The target is a bacterial PAS fold-4 domain-containing protein.

Target sequence: MVDEVTLRAVLDSLPEEIVLVGPDHVIRYMNRFAKEQYAKEGGEALVGRSIFDCHNERSCALIREAWARLVAGEDETLMSENEKRRLYLRAVRDPQGRLLGYYEWYERLTPRGQPPASPEGGPKAL

Starting minibinder sequence: SRRRRRELLEALRELAEELYEGTDDPSMAVYAAMRDFDEAVENFLEEGIAPVIRAMRRLAEFDSEIERRIRRFLREHGLSFSQVR

Modelled complex:
Amino acid sequence: MVDEVTLRAVLDSLPEEIVLVGPDHVIRYMNRFAKEQYAKEGGEALVGRSIFDCHNERSCALIREAWARLVAGEDETLMSENEKRRLYLRAVRDPQGRLLGYYEWYERLTPRGQPPASPEGGPKAL
Amino acid sequence: SRRRRRELLEALRELAEELYEGTDDPSMAVYAAMRDFDEAVENFLEEGIAPVIRAMRRLAEFDSEIERRIRRFLREHGLSFSQVR
């Protein structure tokens, strides 16, 4: 049986941020990576603040839309993507399926996304 | 020169405003990177260009259009990411 100290140490070892947000959209937990990444914004002091204070109006709307899909039962919702990354909202549920909150998750892409489809390099018709 | 530094500072402030107003990314990380850039710009006269370029590199990681605008800016002012670690 793993204890809470060890579980927090695992989360702190991740080379990625974890910012857990409750169903009330309040930040509940940040791992070490996240606290360091957001040190200038308050670091640990961000716990207890609304996630919406960390986003502009457009971003807040996307989060609310993604959240509604998690409430409807999805475990992961794509919020945005570009050539460099995909951003998801991911649900956190207890063993009974109750939605405890969510976190943002990044999938980093290669600079070109996929291997080139044109070894013909070409040009296709360039 | 002092005049050139002031002109660069004003250009940096304009870039910061353009990038902030143009982003739709919903991530905390993007807005934190923008605040980091804004702070580096505000400290430019005291701390020089290296912190500014480092903040630009962080910000460019999020979006190809942001990267393209930053690289264009650097070229226009005779700067590059390779100037700093």

All structures and binding outcomes described here were predicted by computation, and none was measured.

The first trial was D25Q/A29L/E67I. The binder's Asp25 and Glu67 had formed salt bridges with the target's Arg85 and Lys84, respectively, and the backbone of its Ala29 had hydrogen-bonded to target Tyr38. By prediction, the combination likely disfavored complex formation, and the starting design was kept. No reliable binding pose emerged. Removing two charge pairs while enlarging a small interface residue could explain this, although the effects could not be separated.

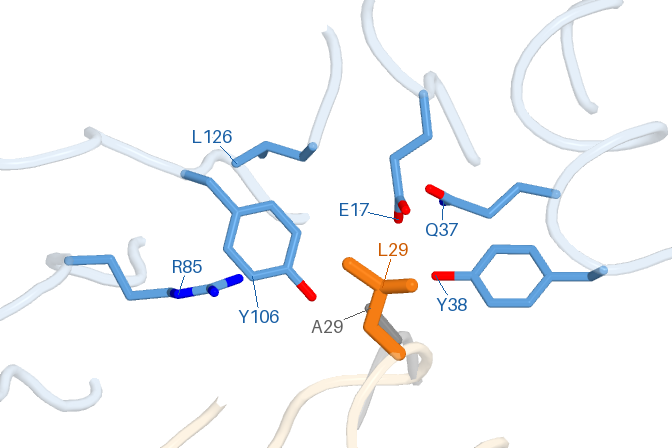
Close-up of A29L, with the old side chain in gray, the new one in orange and target residues, including Gln37, Tyr38 and Tyr106, in blue. Each close-up shows one of several predicted models, with close polar atoms joined by dashes; only those that persist from model to model count as bonds in the text.

Trial 2, A29Y/A32R, changed two alanines on the binder's second helix, both in contact with target Tyr38. The change was predicted to hurt binding and was dropped. The variant could not be placed on the target with confidence. Alanine lets a helix lie close to an aromatic ring, and larger side chains may have prevented that approach.

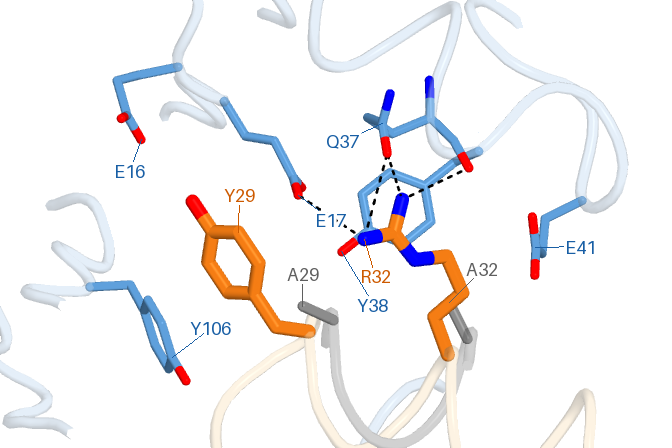
A29Y and A32R with target Glu17, Tyr38 and Glu41.

Trial 3 was Y20F/D36S/F62W. In the binder, Tyr20 had no lasting target contact, Asp36 paired with target Lys40, and Phe62 lay against target Arg85 while its backbone hydrogen-bonded to Asn82. The variant was computed to be roughly affinity-preserving, and the starting design stayed. Trp62 kept the backbone bond and packed on target Tyr106, while Ser36 only grazed the target. Binder Tyr31 lost its hydrogen bonds, and binder Met28 its contact with target Ile51. The new aromatic packing may have offset these losses.

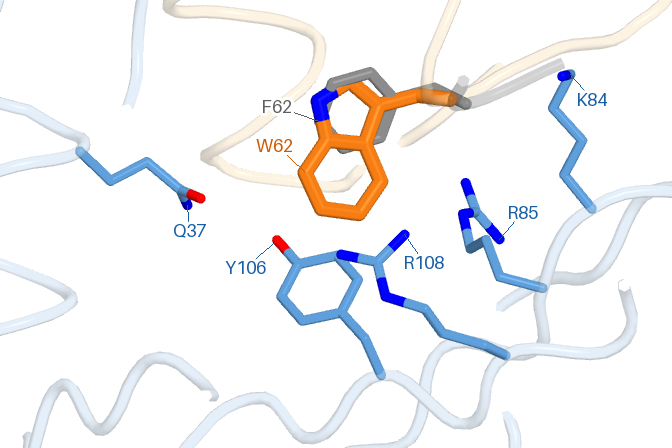
F62W with target Lys84, Arg85 and Tyr106.

Trial 4 tested Y31F/E61L. Binder Tyr31 had packed against target His55, Asn56 and Ser59, hydrogen-bonding to the latter two, and binder Glu61 had only brushed target Lys84. It seemed that the pair left predicted affinity about where it was, so neither mutation was adopted. Phe31 retained the packing without the hydrogen bonds, and Leu61 remained peripheral. The ring at position 31 apparently mattered more than its hydroxyl.

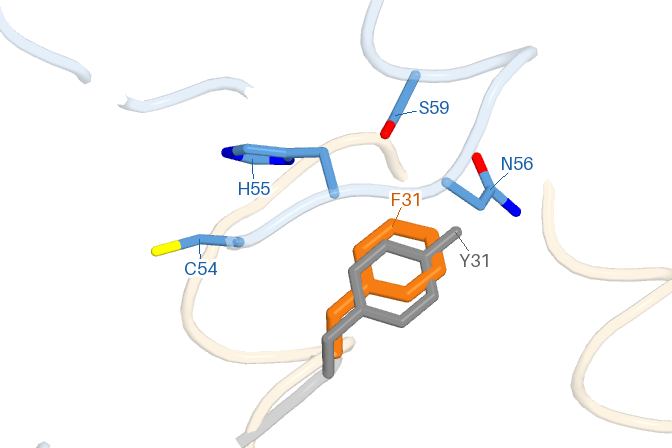
Y31F with target His55, Asn56 and Ser59.

Trial 5, L9R/Y31F/F81L, again removed the hydroxyl that bonded to target Asn56 and Ser59, and changed two binder residues with no persistent target contact. The variant showed improved binding in the model and became the best design so far. Phe31 packed as in the previous trial, and neither Arg9 nor Leu81 engaged the target. The contacts did not explain the gain. Since Y31F had also appeared in a neutral variant, the other mutations may have helped indirectly, through the binder's fold.

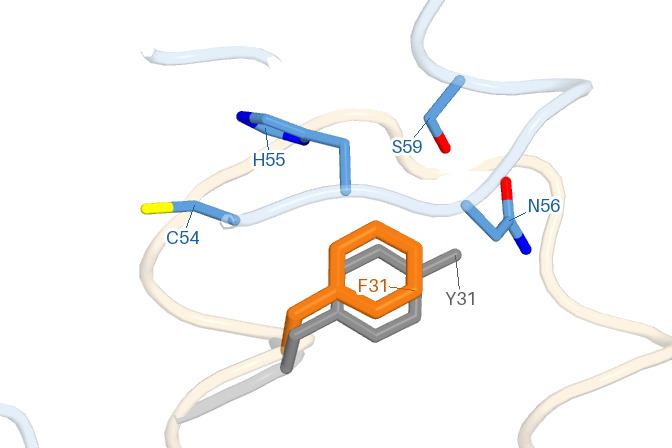
Y31F beside target Cys54, His55, Asn56 and Ser59.

Trial 6 applied M28F/V30L/D36S to that design. Binder Met28 had rested among target Val19, Tyr38 and Cys54, with a backbone hydrogen bond to Glu104. Binder Val30 had grazed target Arg85, and binder Asp36 had paired with target Lys40. According to the prediction, the set likely favored complex formation, and all three mutations were carried forward.

Phe28 kept the backbone bond and packed on target Ile27, Tyr38 and Cys54. Ser36 hydrogen-bonded to target Glu41, and Leu30 made no steady contact. Nearby, binder Tyr20 engaged target His55, the backbone bond of binder Thr23 moved from target Arg58 to Asn56, and binder Ser27 lost contact with target Arg85 and Leu87. A rigid aromatic ring plausibly suited the largely hydrophobic pocket around position 28, but no mutation could be credited alone.

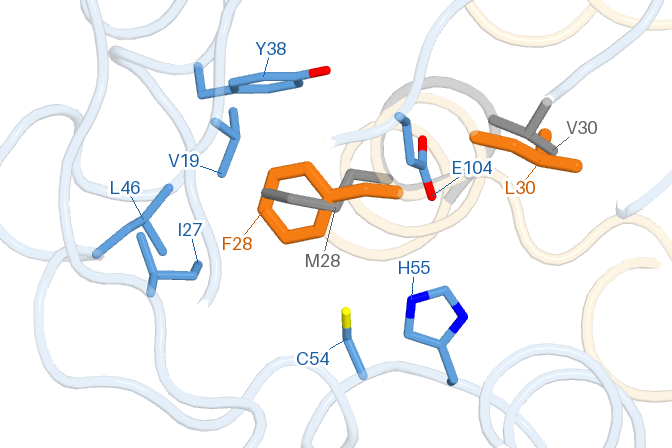
M28F and V30L with target Val19, Ile27, Tyr38 and Cys54.

Trial 7 was D24Q/P26K/S64Y. Binder Asp24 had lain against target Arg58, binder Pro26 had nestled among target Ser59, Leu62, Ile63, Met79 and Leu87, and binder Ser64 had hydrogen-bonded to target Glu83. The change was predicted to hurt binding severely and was discarded. No dependable pose was found. Lysine at position 26 was a likely cause, since it would bring a charge into a nonpolar patch and remove proline's restraint on the loop.

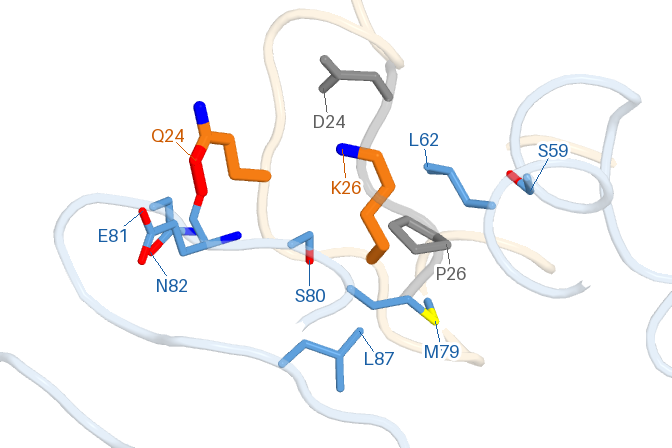
P26K and D24Q with target Ser59, Leu62, Met79 and Leu87.

Trial 8 introduced E21H/R58F/E61Y. The binder's Glu21 and Glu61 had lightly touched target Asn56 and Lys84, respectively, and the binder's own Arg58 had formed a salt bridge with target Glu41. The variant was computed to be strongly affinity-lowering and was not kept. His21 stayed marginal, Phe58 packed on target Pro119, and Tyr61 made a backbone bond to target Lys84 and met Pro116, Ala117 and Ala125. These contacts with the target's probably flexible tail may have been poor compensation for the lost salt bridge.

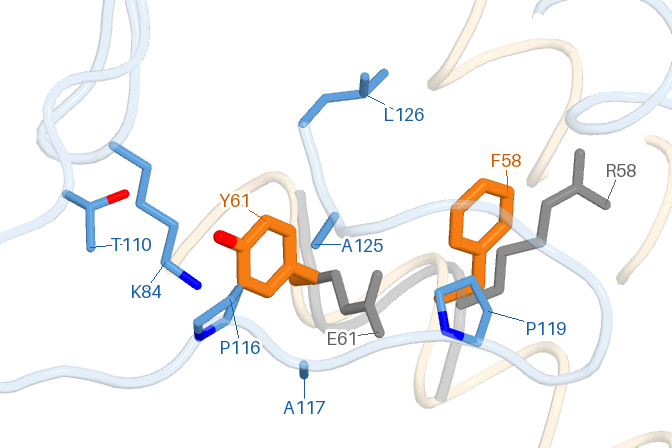
E61Y and R58F with target Lys84, Pro116, Ala117 and Pro119.

Trial 9 tested D24W/S27W/A32L. Binder Asp24 had contacted target Arg58, binder Ser27 had packed on and hydrogen-bonded to target Tyr106, and binder Ala32 had sat against target Tyr38 and Glu41. It appeared that the mutations left predicted affinity far lower, and they were set aside. The model gave no trustworthy complex. All three added bulk, which a closely fitted loop and helix probably could not absorb.

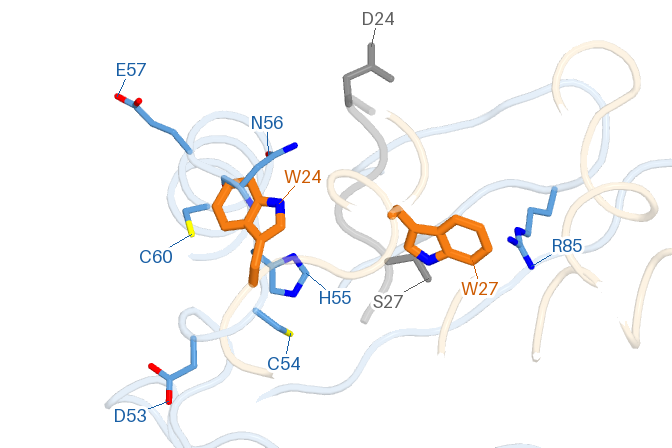
S27W and D24W, with the variant overlaid on the earlier design's pose, near target His55, Asn56 and Arg85.

Trial 10, A29M/F31S/S36Y, lay wholly within the binder's second helix. Ala29 had packed on target Tyr38, Phe31 had covered target Cys54, His55, Asn56 and Ser59, and Ser36 had bonded to target Glu41. The variant showed greatly reduced binding in the model and was rejected. Its position on the target was uncertain. Removing a ring at one site while enlarging two small residues may have spoiled the match between the surfaces.

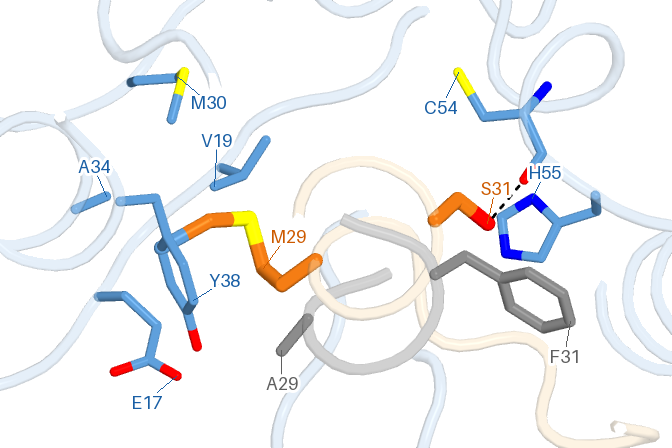
A29M and F31S with target Val19, Tyr38, Cys54 and His55.

Trial 11 was D24L/A29W, at binder positions that had touched target Arg58 and Tyr38, respectively. By prediction, the pair likely disfavored complex formation by a wide margin, and the best design so far stood. Leu24 still lay on target Arg58, though without a complementary charge. Trp29 reached target Glu17, Val19, Met30 and Tyr38, but binder Phe28 lost its packing on Tyr38. The large ring may have made its contacts at its neighbor's expense, consistent with the setbacks that accompanied other enlargements of Ala29.

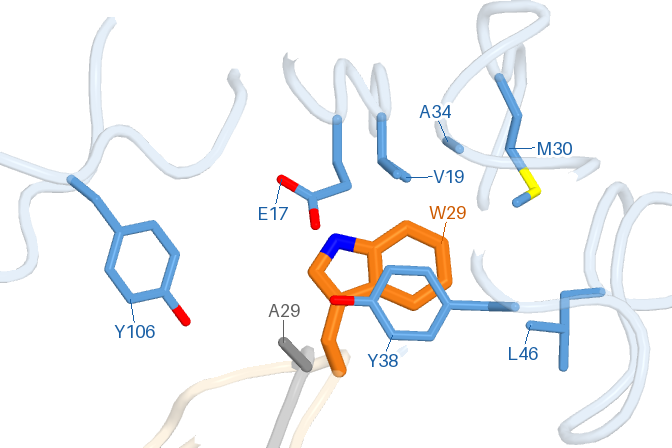
A29W with target Glu17, Val19, Met30 and Tyr38.

Trial 12 introduced Y20P/D25N/S27G. Binder Tyr20 had packed on and hydrogen-bonded to target His55 and Asn56, while binder Asp25 and Ser27 had bonded to target Ser80 and Tyr106, respectively. The change was predicted to hurt binding badly and was not retained. No convincing pose resulted. Proline could have distorted the first helix, and glycine would have loosened the following loop while removing a bonding hydroxyl.

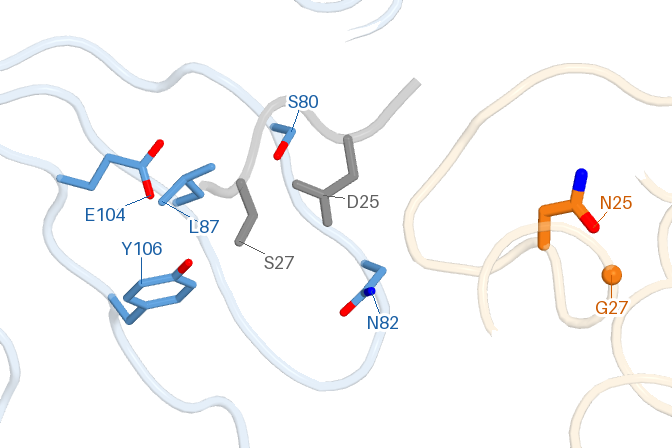
S27G and D25N, with the variant superposed on the earlier design's pose, near target Ser80, Glu104 and Tyr106.

Trial 13 tested Y20E/A32K/F62L. In the binder, Tyr20 had engaged target His55 and Asn56, Ala32 had lain against target Tyr38 and Glu41, and the Phe62 backbone had bonded to target Asn82. The variant was computed to be sharply affinity-lowering and was dropped. Its binding mode was unresolved. Although lysine might have paired with target Glu41, position 32 may have lacked room for it, as for arginine and leucine earlier. The loss of two aromatic rings could also have contributed.

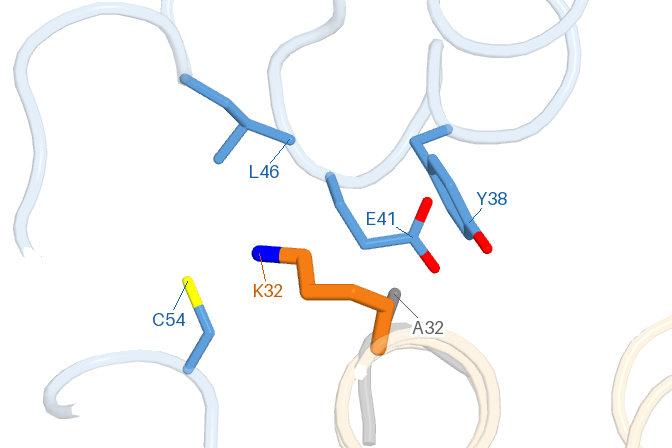
A32K with target Tyr38, Glu41, Leu46 and Cys54.

Trial 14 was Y20G/F28K/D63Y. Binder Tyr20 had rested on target His55 and Asn56, binder Phe28 had packed among target Ile27, Tyr38 and Cys54, and binder Asp63 had sat near the like-charged target Glu83. It seemed that the set left predicted affinity much lower, and it was discarded. No pose could be assigned reliably. Any relief of repulsion at position 63 was presumably outweighed by stripping away Tyr20 and putting a charge in the hydrophobic pocket.

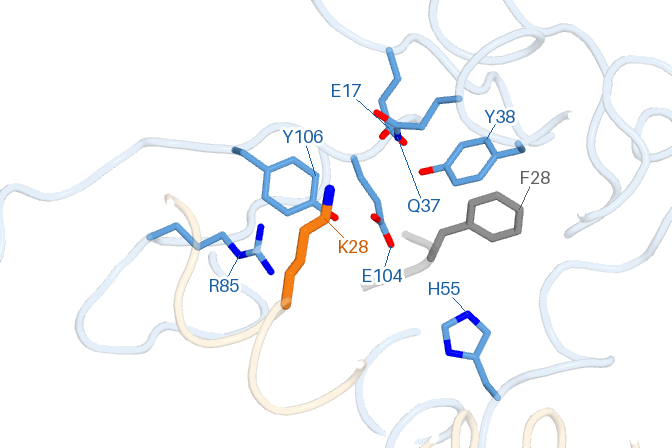
F28K, with the variant laid over the earlier design's pose, near target Tyr38, His55 and Glu104.

Trial 15, R2E/D38A, changed two binder residues that had no steady contact with the target. The variant showed improved binding in the model and became the best design so far. Neither new residue engaged the target, but binder Tyr20 gained a hydrogen bond to the backbone of target Asn56, and binder Asp63 packed on target Asn82. The benefit was probably indirect, as glutamate suits a helix's N-terminus and alanine supports a helix better than aspartate does.

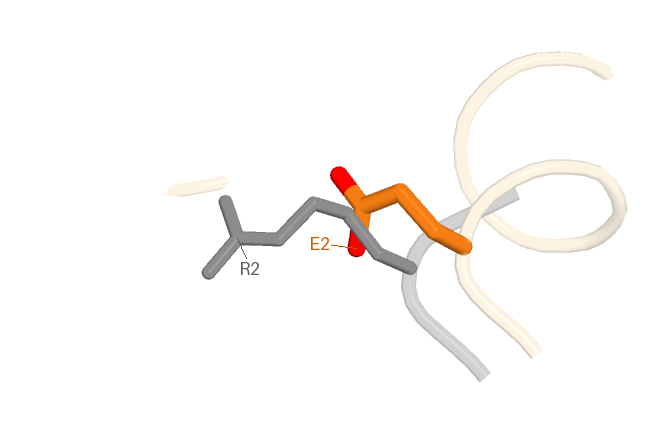
R2E, with no target residue close enough to be drawn.

Trial 16 added E17R/M34L, also at binder positions without lasting target contacts. The prediction indicated that the pair likely favored complex formation, and both mutations were carried forward. Arg17 and Leu34 stayed out of the interface. Binder Phe28, however, gained packing on target Leu46 and Cys54, and binder Arg35 hydrogen-bonded to the Cys54 backbone. Tyr20 gave up its newest hydrogen bond, and the backbone of binder Pro26 lost one to target His55. The mutations may have seated the second helix better by adjusting the binder's fold.

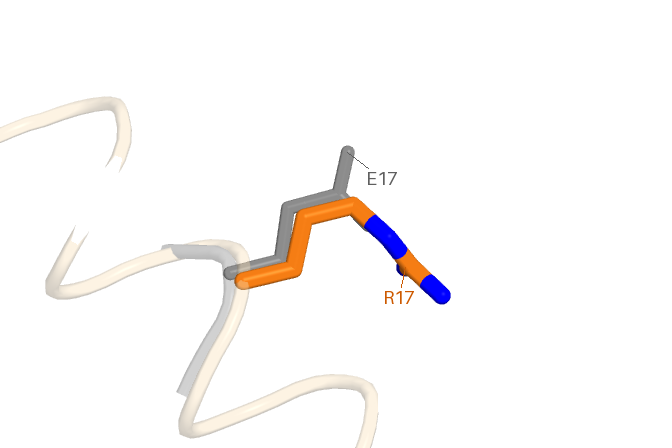
E17R, with no target residue near enough to appear.

Trial 17 tested F31T/D63E. Binder Phe31 had packed against target His55, Asn56 and Ser59, and binder Asp63 against target Asn82. The change was predicted to hurt binding greatly and was not adopted. Thr31 touched target Cys54 and hydrogen-bonded to His55 but no longer covered Asn56 or Ser59, and Glu63 only skimmed the target. Binder Tyr20 lost its packing on target His55, and binder Phe28 on target Ile51 and Cys54. Together with the F31S variant, this suggested that a small polar residue could not replace the ring.

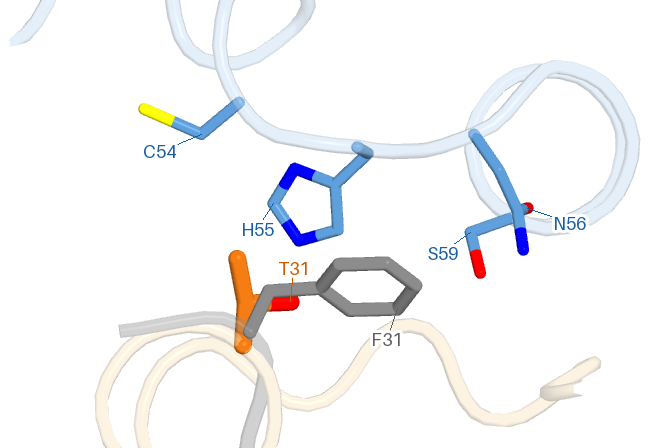
F31T with target Cys54, His55, Asn56 and Ser59.

Trial 18 was F28M/R35I. Binder Phe28 had contacted target Ile27, Tyr38, Leu46, Ile51 and Cys54. Binder Arg35 had packed on target Cys54 and bonded to its backbone, despite the nearby positive charge of target Arg49. The variant was computed to be strongly affinity-lowering and was rejected. Met28 kept the backbone bond to target Glu104 but packed only on Val19 and Tyr38, while Ile35 touched Cys54 without a hydrogen bond. Poorer filling of the pocket and the lost bond probably outweighed the removal of charge repulsion.

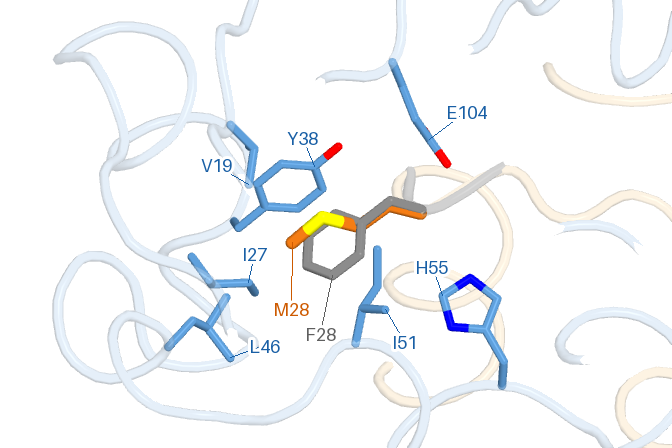
F28M with target Val19, Ile27, Tyr38, Leu46 and Ile51.

Trial 19 introduced R35M/E61P. The side chain of binder Arg35 had bonded to the backbone of target Cys54, and the backbone of binder Glu61 to target Lys84. It appeared that the pair left predicted affinity far lower, and the best design so far was kept. No credible pose was obtained. Methionine, like isoleucine, could not supply arginine's hydrogen bond, and proline may have disrupted the binder's third helix.

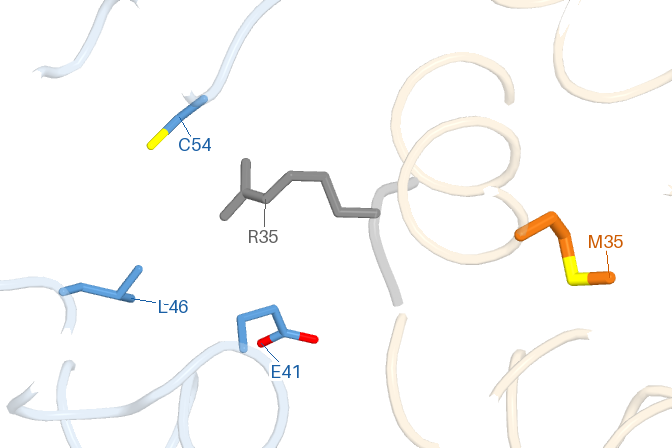
R35M, with the variant overlaid on the earlier design's pose, near target Glu41, Leu46 and Cys54.

The best design overall came from trial 16 and carried R2E/L9R/E17R/M28F/V30L/Y31F/M34L/D36S/D38A/F81L. It was predicted to bind far better than the starting design, with a confidently modelled interface.

Final sequence: SERRRRELREALRELARELYEGTDDPSFALFAALRSFAEAVENFLEEGIAPVIRAMRRLAEFDSEIERRIRRFLREHGLSLSQVR

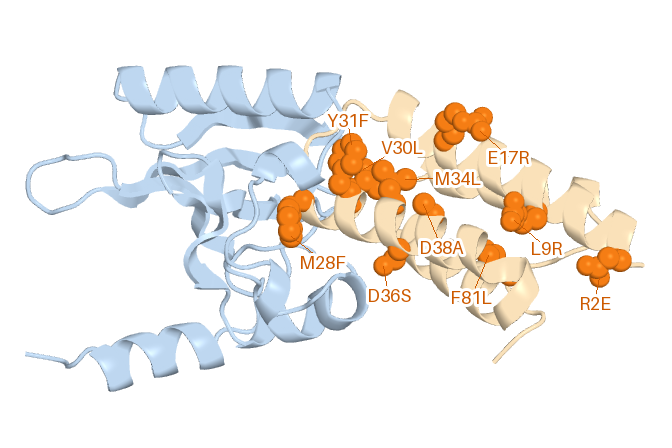
The whole final complex, with the target in pale blue, the binder in pale orange and side chains that differ from the start as orange spheres.

Because mutations always came in groups, preferences at single positions remained inferences. The predictions favored an interface carried by binder residues 20 to 36, with phenylalanine at 28 in the pocket formed by target Ile27, Tyr38, Leu46, Ile51 and Cys54. They favored aromatic rings at 20 and 31 against target His55 and Asn56, with no need for a hydroxyl at 31, and proline at 26 against target Leu62, Ile63 and Met79. Small residues suited the close approaches: serine at 27 by target Tyr106, and alanine at 29 and 32 by target Tyr38.

Around this core, the preferred design placed binder Asp24 by target Arg58, Asp25 by target Ser80 and Arg85, Arg35 on the backbone of target Cys54, and Ser36 and Arg58 by target Glu41. Binder residues 61 to 64 met target Asn82 to Lys84, largely through backbone hydrogen bonds. The predictions weighed against bulk at 27, 29 and 32, charge at 26 and 28, loss of the rings at 20 and 31, hydrophobic replacements for the arginines at 35 and 58, and new prolines in helices. With the interface preserved, they also favored some mutations outside it, which may have held the contacting residues in better position.